A binder for this site has to cover exposed hydrophobic side chains while also accommodating the aspartates and arginines scattered among them. Burying a greasy surface is generally favorable, but taking water away from a charged group is costly unless a new partner replaces it. The site spans helices and loops of the bacterial ribonuclease VapC, and the binder is a nanobody. All structures and outcomes described here are computed, and none has been measured.

Target sequence: MTVVDTNVLIDIFSDDPTWARWSTEQVIAAGNAGPVVTTPINYAELSARFDKRSDLTAWLDRLEVKLEETPPDALFRAGKAFAAYRESGGPRTSLLADFLIGAHAEVIGHAILTRDTRRFRTYFPAVRLIAPDTP

Starting nanobody: QVQLVESGGGLVQPGGSLRLSCAASGSDSIINIMGWYRQAPGEQRESVASMGRTGTTEYADSVKGRFTISRDNAKNTVALQMNSLKPEDTAVYYCHALTERRGRFSIYWGQGTQVTVSS

Modelled complex:
């Protein structure tokens, strides 16, 4: 099972000239390997780009991406990871959203399809990341 | 506001071909993705094919190798060439578009065109 991150979905919706092909191919490949989901936090992030919730739901359905509830154990894990990050002096540019997404995937046992791996690697090192190879 | 108008549906024998066309008109929105859904009576609507402005395509497994989507960005049209048609392809085919204006996405739908494959 795979959690698809907001940036991958935005690539597809915007037909991004750099990433739309890669992001589309990865969502298809993940769907062939198993269920593809997004989290409540990702849904909220996507909602900023849509005027109608029904339009967002229709495109997620078209991609066969389901909204998956975040269990309380994952919510708690995310809060602890975020507190540890802040205690270590992490830059203010990192958001609780990344910790919520990472903890969701870790607790349930999903891979994450994303273009932004930085915060997942440190606090969720056991989570498999599907990301572009970059030189 | 974007309006989508389909054409090219009809009745055809199994093994035959049809070409659907859809023209988009209206506002200054960028049309990121155009494509086709279909719905048979009593069934859920399903995606058939889509194409982005940059050429990225997606096809349903049931139509791969038989259907071809194409797009003319200058005219804002999308076409679906349907070959080797089967009775299972009988449905109303809807054009759709995902548009973007000032960073906001919207979806528009055509009225639908009937495709009937019957011996």
């Amino acid at each position: 099972m795979t959690v698809v991150d907001t940036n991958v979905l935005i690539d597809i919706f915007s037909d991004d000239p750099t990433w739309a092909r890669w992001s589309t191919e990865q969502v298809i490949a993940a769907g062939n390997a198993g269920p593809v989901v997004t989290t409540p936090i990702n849904y909220a992030e996507l909602s900023a780009r849509f005027d109608k919730r029904s339009d967002l739901t229709a495109w997620l359905d078209r991609l066969e991406v389901k909204l998956e509830e975040t269990p309380p154990d994952a919510l708690f894990r995310a809060g602890k990871a975020f507190a540890a990050y802040r205690e270590s002096g992490g830059p203010r540019t990192s958001l609780l959203a990344d910790f919520l997404i990472g903890a969701h995937a870790e607790v349930i046992g999903h891979a994450i399809l994303t273009r932004d791996t930085r915060r997942f690697r440190t606090y969720f090192p056991a989570v498999r990341l599907i990301a572009p190879d970059t030189p | 506001q974007v309006q989508l108008v389909e054409s090219g549906g009809g009745l055809v024998q199994p093994g035959g071909s049809l070409r659907l066309s859809c023209a988009a008109s209206g506002s200054d929105s960028i049309i990121n993705i155009m494509g086709w859904y279909r719905q048979a009576p009593g069934e859920q609507r399903e995606s058939v094919a889509s194409m982005g402005r940059t050429g990225t395509t997606e096809y349903a497994d049931s139509v791969k190798g038989r259907f071809t989507i194409s797009r003319d960005n200058a005219k804002n049209t999308v076409a679906l060439q349907m070959n080797s048609l089967k009775p299972e392809d009988t449905a109303v085919y809807y054009c759709h578009a995902l548009t973007e204006r000032r960073g906001r996405f919207s979806i528009y739908w055509g009225q639908g065109t009937q495709v009937t494959v019957s011996s």

Residues are numbered sequentially along each chain, without an antibody numbering scheme. Every substitution is in the nanobody, and each candidate is compared with the working design, the best one so far.

## Candidate 1: T56Q, E58D, L98F, F105Y

In CDR2, Thr56 rests on target Thr24, while Glu58 touches target Ile28 and forms a salt bridge with Arg62. In CDR3, Leu98 contacts the target's Phe13 and Trp59. Phe105 lies against its Ile10, Phe13, Ser14, Arg49 and Phe50, with a backbone hydrogen bond to Arg49.

Predicted affinity falls sharply, and the starting design stays. The pose shifts: Gln56 only grazes the target, Asp58 has no steady partner, Phe98 loses Phe13, and Tyr105 loses Ile10 and Ser14 despite a new hydrogen bond to Arg49. Nanobody Thr54 also loses its hydrogen bonds to target Asp15. No single substitution can be blamed.

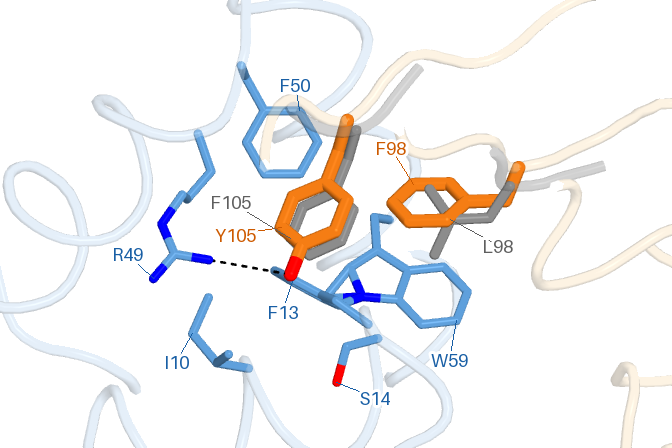
F105Y and L98F near target Phe13, Arg49, Phe50 and Trp59, with old side chains gray, new ones orange and target residues blue. In every panel, a dashed line is a polar contact in that particular model; the text goes by what most predictions agree on, which may be fewer bonds.

## Candidate 2: N32K, I33V, T54S, F105M

In CDR1, Asn32 hydrogen-bonds to the backbone of target Phe13 and touches Ser14, while Ile33 leans on target Trp59. Thr54 hydrogen-bonds to target Asp15, and Phe105 sits by Phe13 and Phe50.

The set is predicted to impair binding severely and is dropped. No reliable pose emerges, so there are no new contacts to interpret.

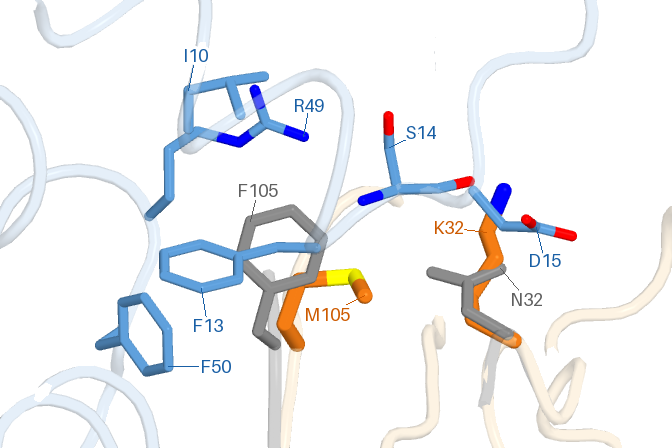
F105M and N32K overlaid on the earlier pose, near target Phe13, Ser14 and Phe50.

## Candidate 3: N32D, G52K, E100G, F105I

Besides Asn32 and Phe105, this changes Gly52, which brushes target Asp15, and Glu100, which pairs with target Arg49.

Predicted affinity drops steeply, leaving the starting design in place. The complex cannot be modelled with confidence. Removing a salt bridge and an aromatic ring together may contribute, but the effects cannot be separated.

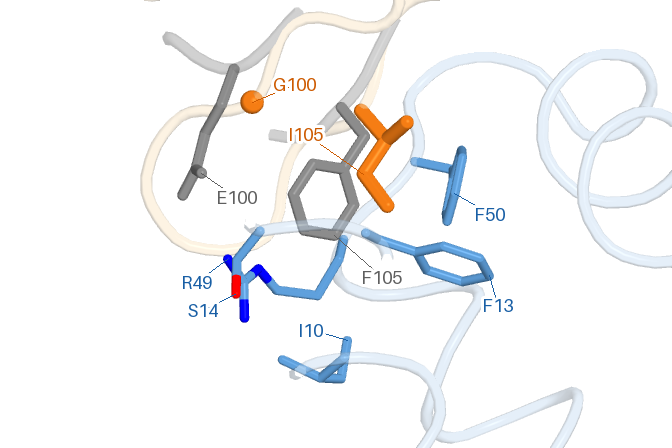
F105I and E100G laid onto the earlier pose, near target Phe13, Arg49 and Phe50.

## Candidate 4: E58M

Glu58 changes alone, exchanging the side chain that touches target Ile28 and pairs with Arg62 for an uncharged one.

This is predicted to improve binding, and it enters the working design. Met58 lies against target Thr24, Ile28 and Leu63. A flexible nonpolar chain probably suits this largely hydrophobic patch well enough to outweigh the salt bridge, since ion pairs exposed to water often contribute little.

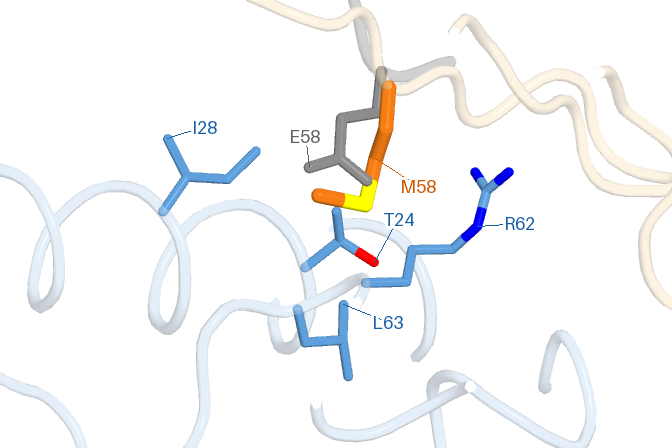
E58M among target Thr24, Ile28, Arg62 and Leu63.

## Candidate 5: T56V

Thr56 touches target Thr24. Valine has nearly the same shape, with a methyl group in place of the hydroxyl.

Predicted affinity rises, and T56V is carried forward. Val56 contacts target Ala20 and Arg21 as well as Thr24. The methyl likely fits this helix face better than a hydroxyl that must shed water, and even arginine offers a nonpolar stem to rest against.

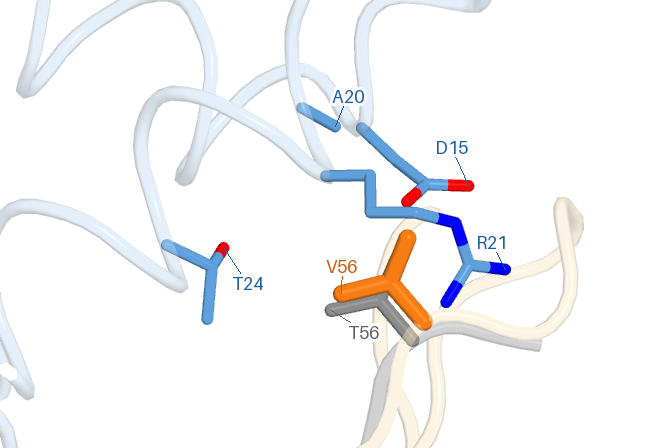
T56V beside target Ala20, Arg21 and Thr24.

## Candidate 6: T54S

Thr54 sits against target Asp15 and hydrogen-bonds to it through both backbone and side chain.

The substitution is predicted to be tolerated, with no clear gain, so threonine stays. Ser54 keeps the hydrogen bonds but loses the packing, suggesting that the methyl group adds little here.

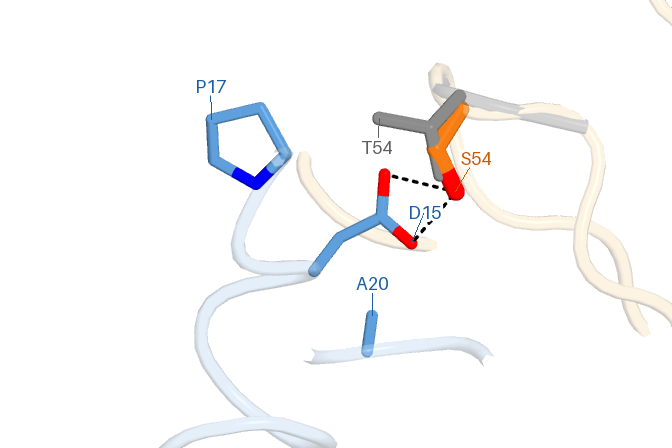
T54S near target Asp15, Pro17 and Ala20.

## Candidate 7: V56Y

A large aromatic residue replaces Val56, which contacts target Ala20, Arg21 and Thr24.

The change is predicted to diminish binding, and valine is retained. Tyr56 keeps Arg21 and Thr24 and reaches Glu25, but loses Ala20. The ring may be too large to settle where valine does, so extra surface need not mean a better fit.

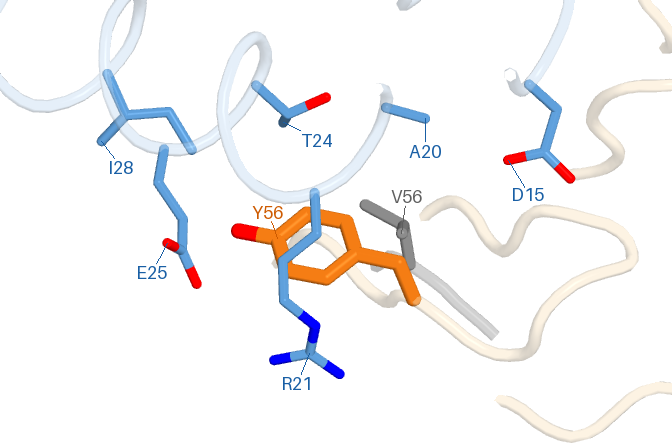
V56Y near target Ala20, Arg21, Thr24 and Glu25.

## Candidate 8: G103E

Gly103, in CDR3, makes a backbone hydrogen bond to target Arg49.

Predicted affinity is essentially unchanged, and the working design keeps glycine. Glu103 makes the same backbone bond without adding a salt bridge. Placing an acid near an arginine does not guarantee that they pair.

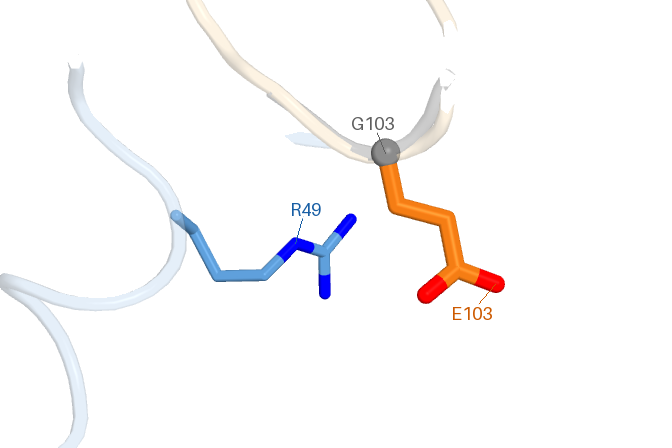
G103E next to target Arg49.

## Candidate 9: I107V

Ile107 touches target Asp55 and Trp59, and its backbone hydrogen-bonds to Asp55.

Shortening it is predicted to be tolerated, though the working design is not replaced. Val107 preserves the Asp55 interactions and loses Trp59. That contact seems dispensable, perhaps because nanobody Ile33, His96 and Leu98 also cover the tryptophan.

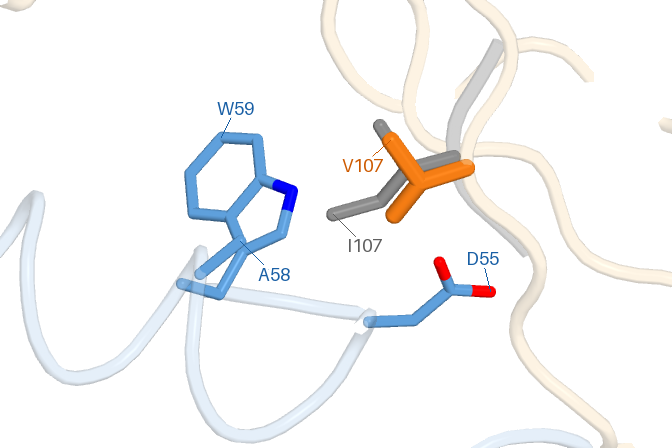
I107V near target Asp55 and Trp59.

## Candidate 10: R104I

Arg104 forms a salt bridge with target Asp51, in a loop.

The swap leaves predicted affinity about level and is not adopted. Ile104 lies against target Arg49, Phe50 and Asp51, and neighboring Phe105 gains a backbone hydrogen bond to Asp51. These gains plausibly offset the lost ion pair.

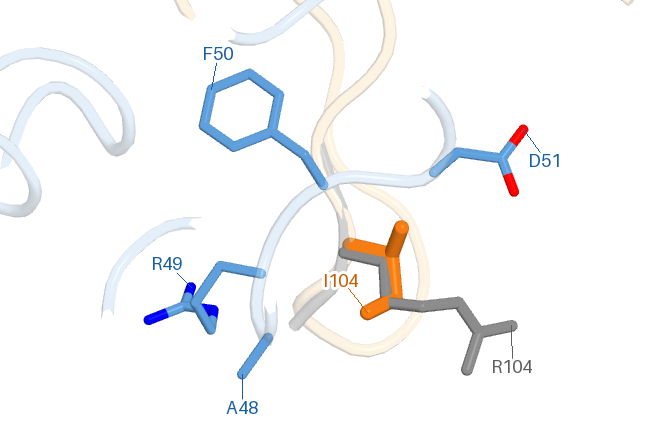
R104I beside target Arg49, Phe50 and Asp51.

## Candidate 11: I33D, L98I, G103L, F105L

Ile33 and Leu98 both cover target Trp59, and Leu98 also meets Phe13. Gly103 and Phe105 bond to target Arg49 through their backbones, with the Phe105 ring against Phe13 and Phe50.

The combination is predicted to be highly damaging and is discarded. It yields no dependable pose. A charge beside the tryptophan and a disturbed aromatic cluster are both possible causes.

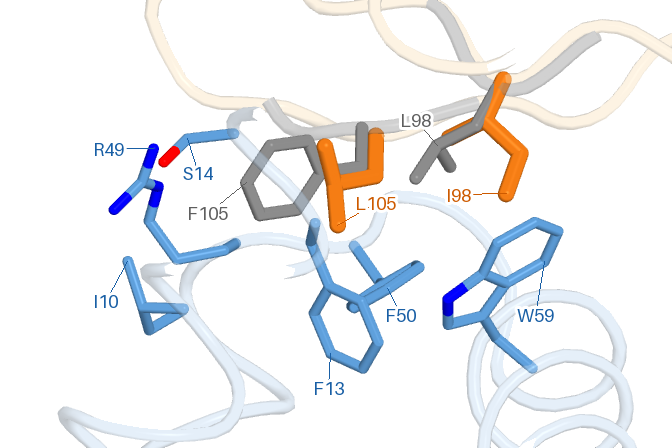
F105L and L98I superimposed on the earlier pose, near target Phe13, Phe50 and Trp59.

## Candidate 12: G55L, E100R, F105M, S106H

Gly55 grazes target Arg21, and Ser106 lightly touches target Asp51 and Asp55. Glu100 pairs with target Arg49, which Phe105 also contacts.

Predicted affinity falls a long way, so the working design stands. The placement of the nanobody is uncertain. Arg100 could repel Arg49, although this candidate does not isolate that effect.

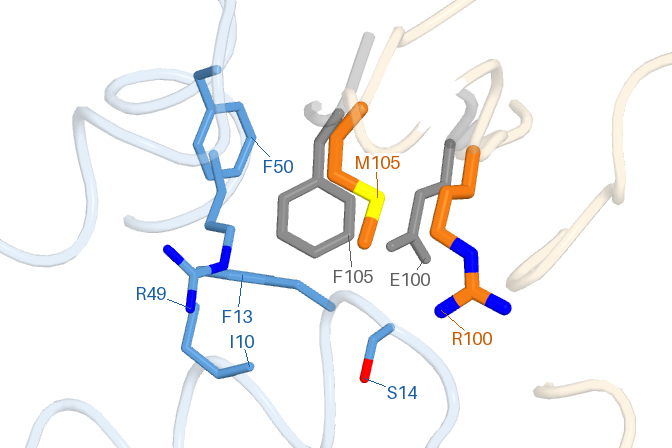
F105M and E100R near target Phe13, Arg49 and Phe50.

## Candidate 13: G55Y, G103S, F105L, S106L

Gly55 and Ser106, both in marginal contact with the target, become bulkier. Gly103 and Phe105, backbone partners of target Arg49, change with them.

Together they are predicted to diminish binding greatly, and none is kept. With no trustworthy pose, contacts cannot explain the result.

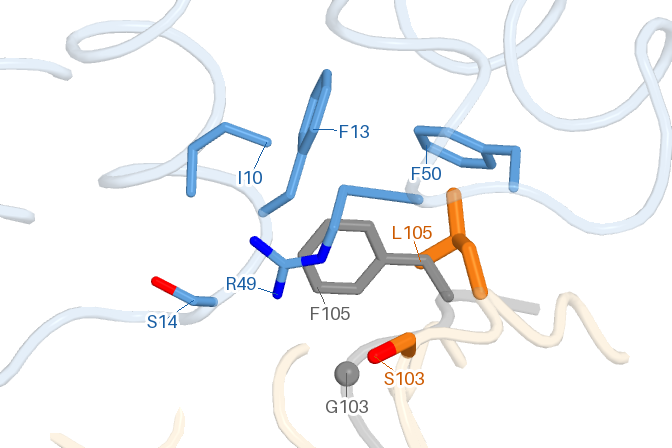
F105L and G103S placed on the earlier pose, near target Phe13, Arg49 and Phe50.

## Candidate 14: S50I, G103E, R104I, I107V

Ser50, in CDR2, hydrogen-bonds to target Arg62. The other substitutions revisit Gly103 at target Arg49, Arg104 at Asp51, and Ile107 at Asp55 and Trp59.

This set is predicted to boost binding, and all four join the working design. Ile50 now rests on target Trp59, to which nanobody His96 gains a hydrogen bond. The CDR3 substitutions reproduce their earlier contacts, including the backbone bond from Phe105 to Asp51. Better coverage of the tryptophan is a plausible explanation, since the other three were neutral individually. However, S50I is never tried alone, so the credit belongs to the combination.

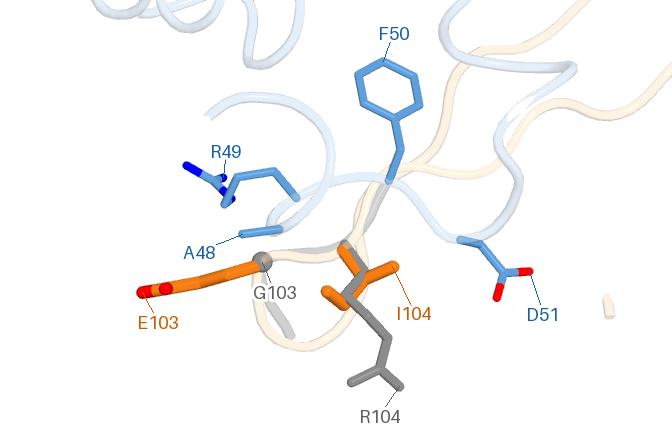
R104I and G103E near target Arg49, Phe50 and Asp51.

## Candidate 15: N32K

Asn32, which bonds to the backbone of target Phe13 and touches Ser14, now changes alone.

Lysine is predicted to impair binding strongly, and asparagine stays. Lys32 bonds to the backbone of Ser14 instead and touches Ser14 and Asp15. Elsewhere, Val56 loses target Ala20 and His96 loses its hydrogen bond to Trp59. The longer chain probably cannot reproduce the amide's short-range geometry and unsettles the wider interface.

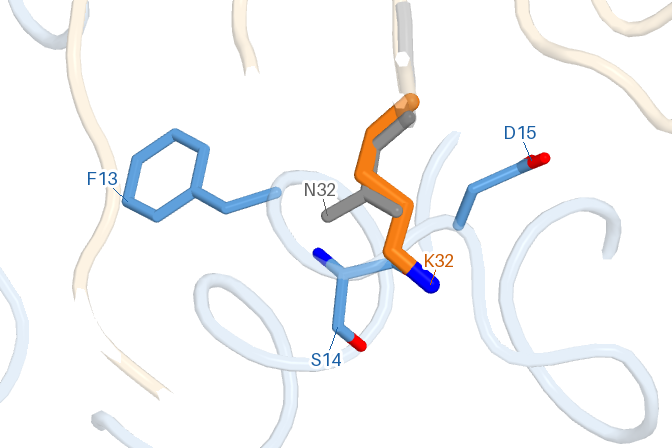
N32K beside target Phe13, Ser14 and Asp15.

## Candidate 16: F105M

Phe105 contacts target Phe13, Ser14, Arg49 and Phe50, with backbone hydrogen bonds to Arg49 and Asp51.

Predicted affinity falls, and phenylalanine is retained. Met105 keeps the backbone bonds but no longer packs against Arg49, and the hydrogen bond from His96 to target Trp59 disappears. A flat, rigid ring likely fills this space better than a flexible chain.

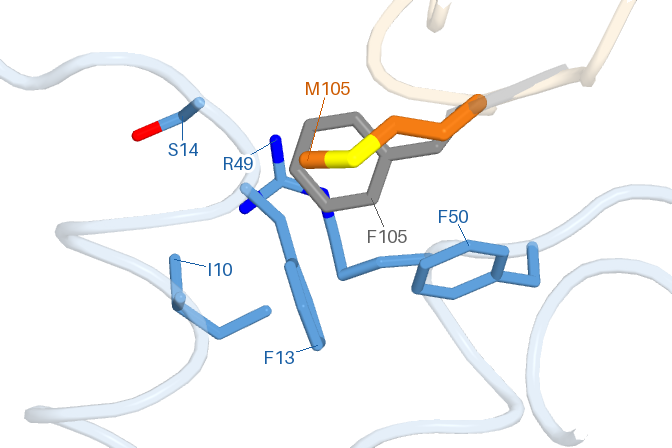
F105M among target Phe13, Ser14, Arg49 and Phe50.

## Candidate 17: G52L, R53G, E100K, I104L

Gly52 brushes target Asp15, to which the Arg53 backbone hydrogen-bonds. Glu100 pairs with target Arg49, and Ile104 covers Arg49, Phe50 and Asp51.

These substitutions are predicted to be very damaging and are not kept. Leu52 reaches target Ile12 and Leu63, but Gly53 and Thr54 lose their hydrogen bonds to Asp15, and Ile50 leaves Trp59. Lys100 brings a positive charge close to Arg49, while Leu104 retains only Arg49. Both the disrupted CDR2 and the repulsion could contribute.

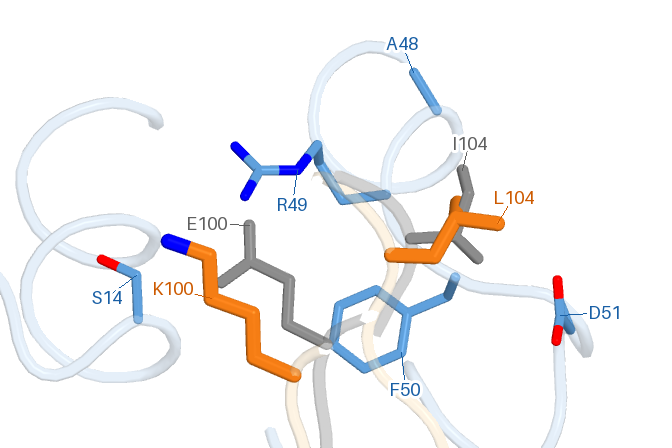
I104L and E100K near target Ser14, Arg49, Phe50 and Asp51.

## The final design

Candidate 14 is the best overall, carrying S50I, T56V, E58M, G103E, R104I and I107V. Its interface is modelled with confidence, and its predicted affinity is far above that of the starting nanobody.

Final sequence: QVQLVESGGGLVQPGGSLRLSCAASGSDSIINIMGWYRQAPGEQRESVAIMGRTGVTMYADSVKGRFTISRDNAKNTVALQMNSLKPEDTAVYYCHALTERREIFSVYWGQGTQVTVSS

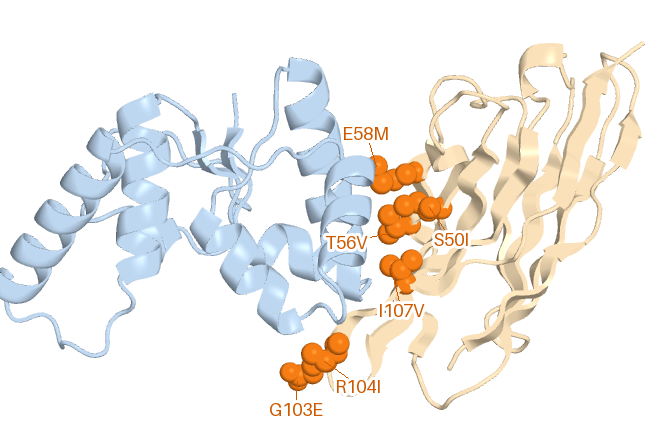
The final complex, with the target pale blue, the nanobody pale orange and side chains that differ from the start as orange spheres.

## What this target wants

The predictions favor nonpolar side chains of suitable size against the target's helices: compact valine at nanobody position 56 for Ala20, Arg21 and Thr24, and methionine at 58 for Thr24, Ile28 and Leu63. The best design surrounds target Trp59 with Ile33, Ile50, His96 and Leu98, though none is tested singly. Phenylalanine is preferred at 105, against target Phe13 and Phe50.

Among polar contacts, the predictions support keeping Asn32 at the target's Phe13 backbone. The best design also retains a small hydroxyl residue at 54 for Asp15, Glu100 opposite Arg49, and CDR3 backbone bonds to Arg49, Asp51 and Asp55. Positions 103, 104 and 107 accept the alternatives tried singly, and the original salt bridges from 58 and 104 appear expendable.

The predictions argue against lysine at 32, tyrosine at 56 and methionine at 105. A positive charge at 100, bulk at 52 or 55, and an acid at 33 also look risky, although that evidence comes only from combined substitutions.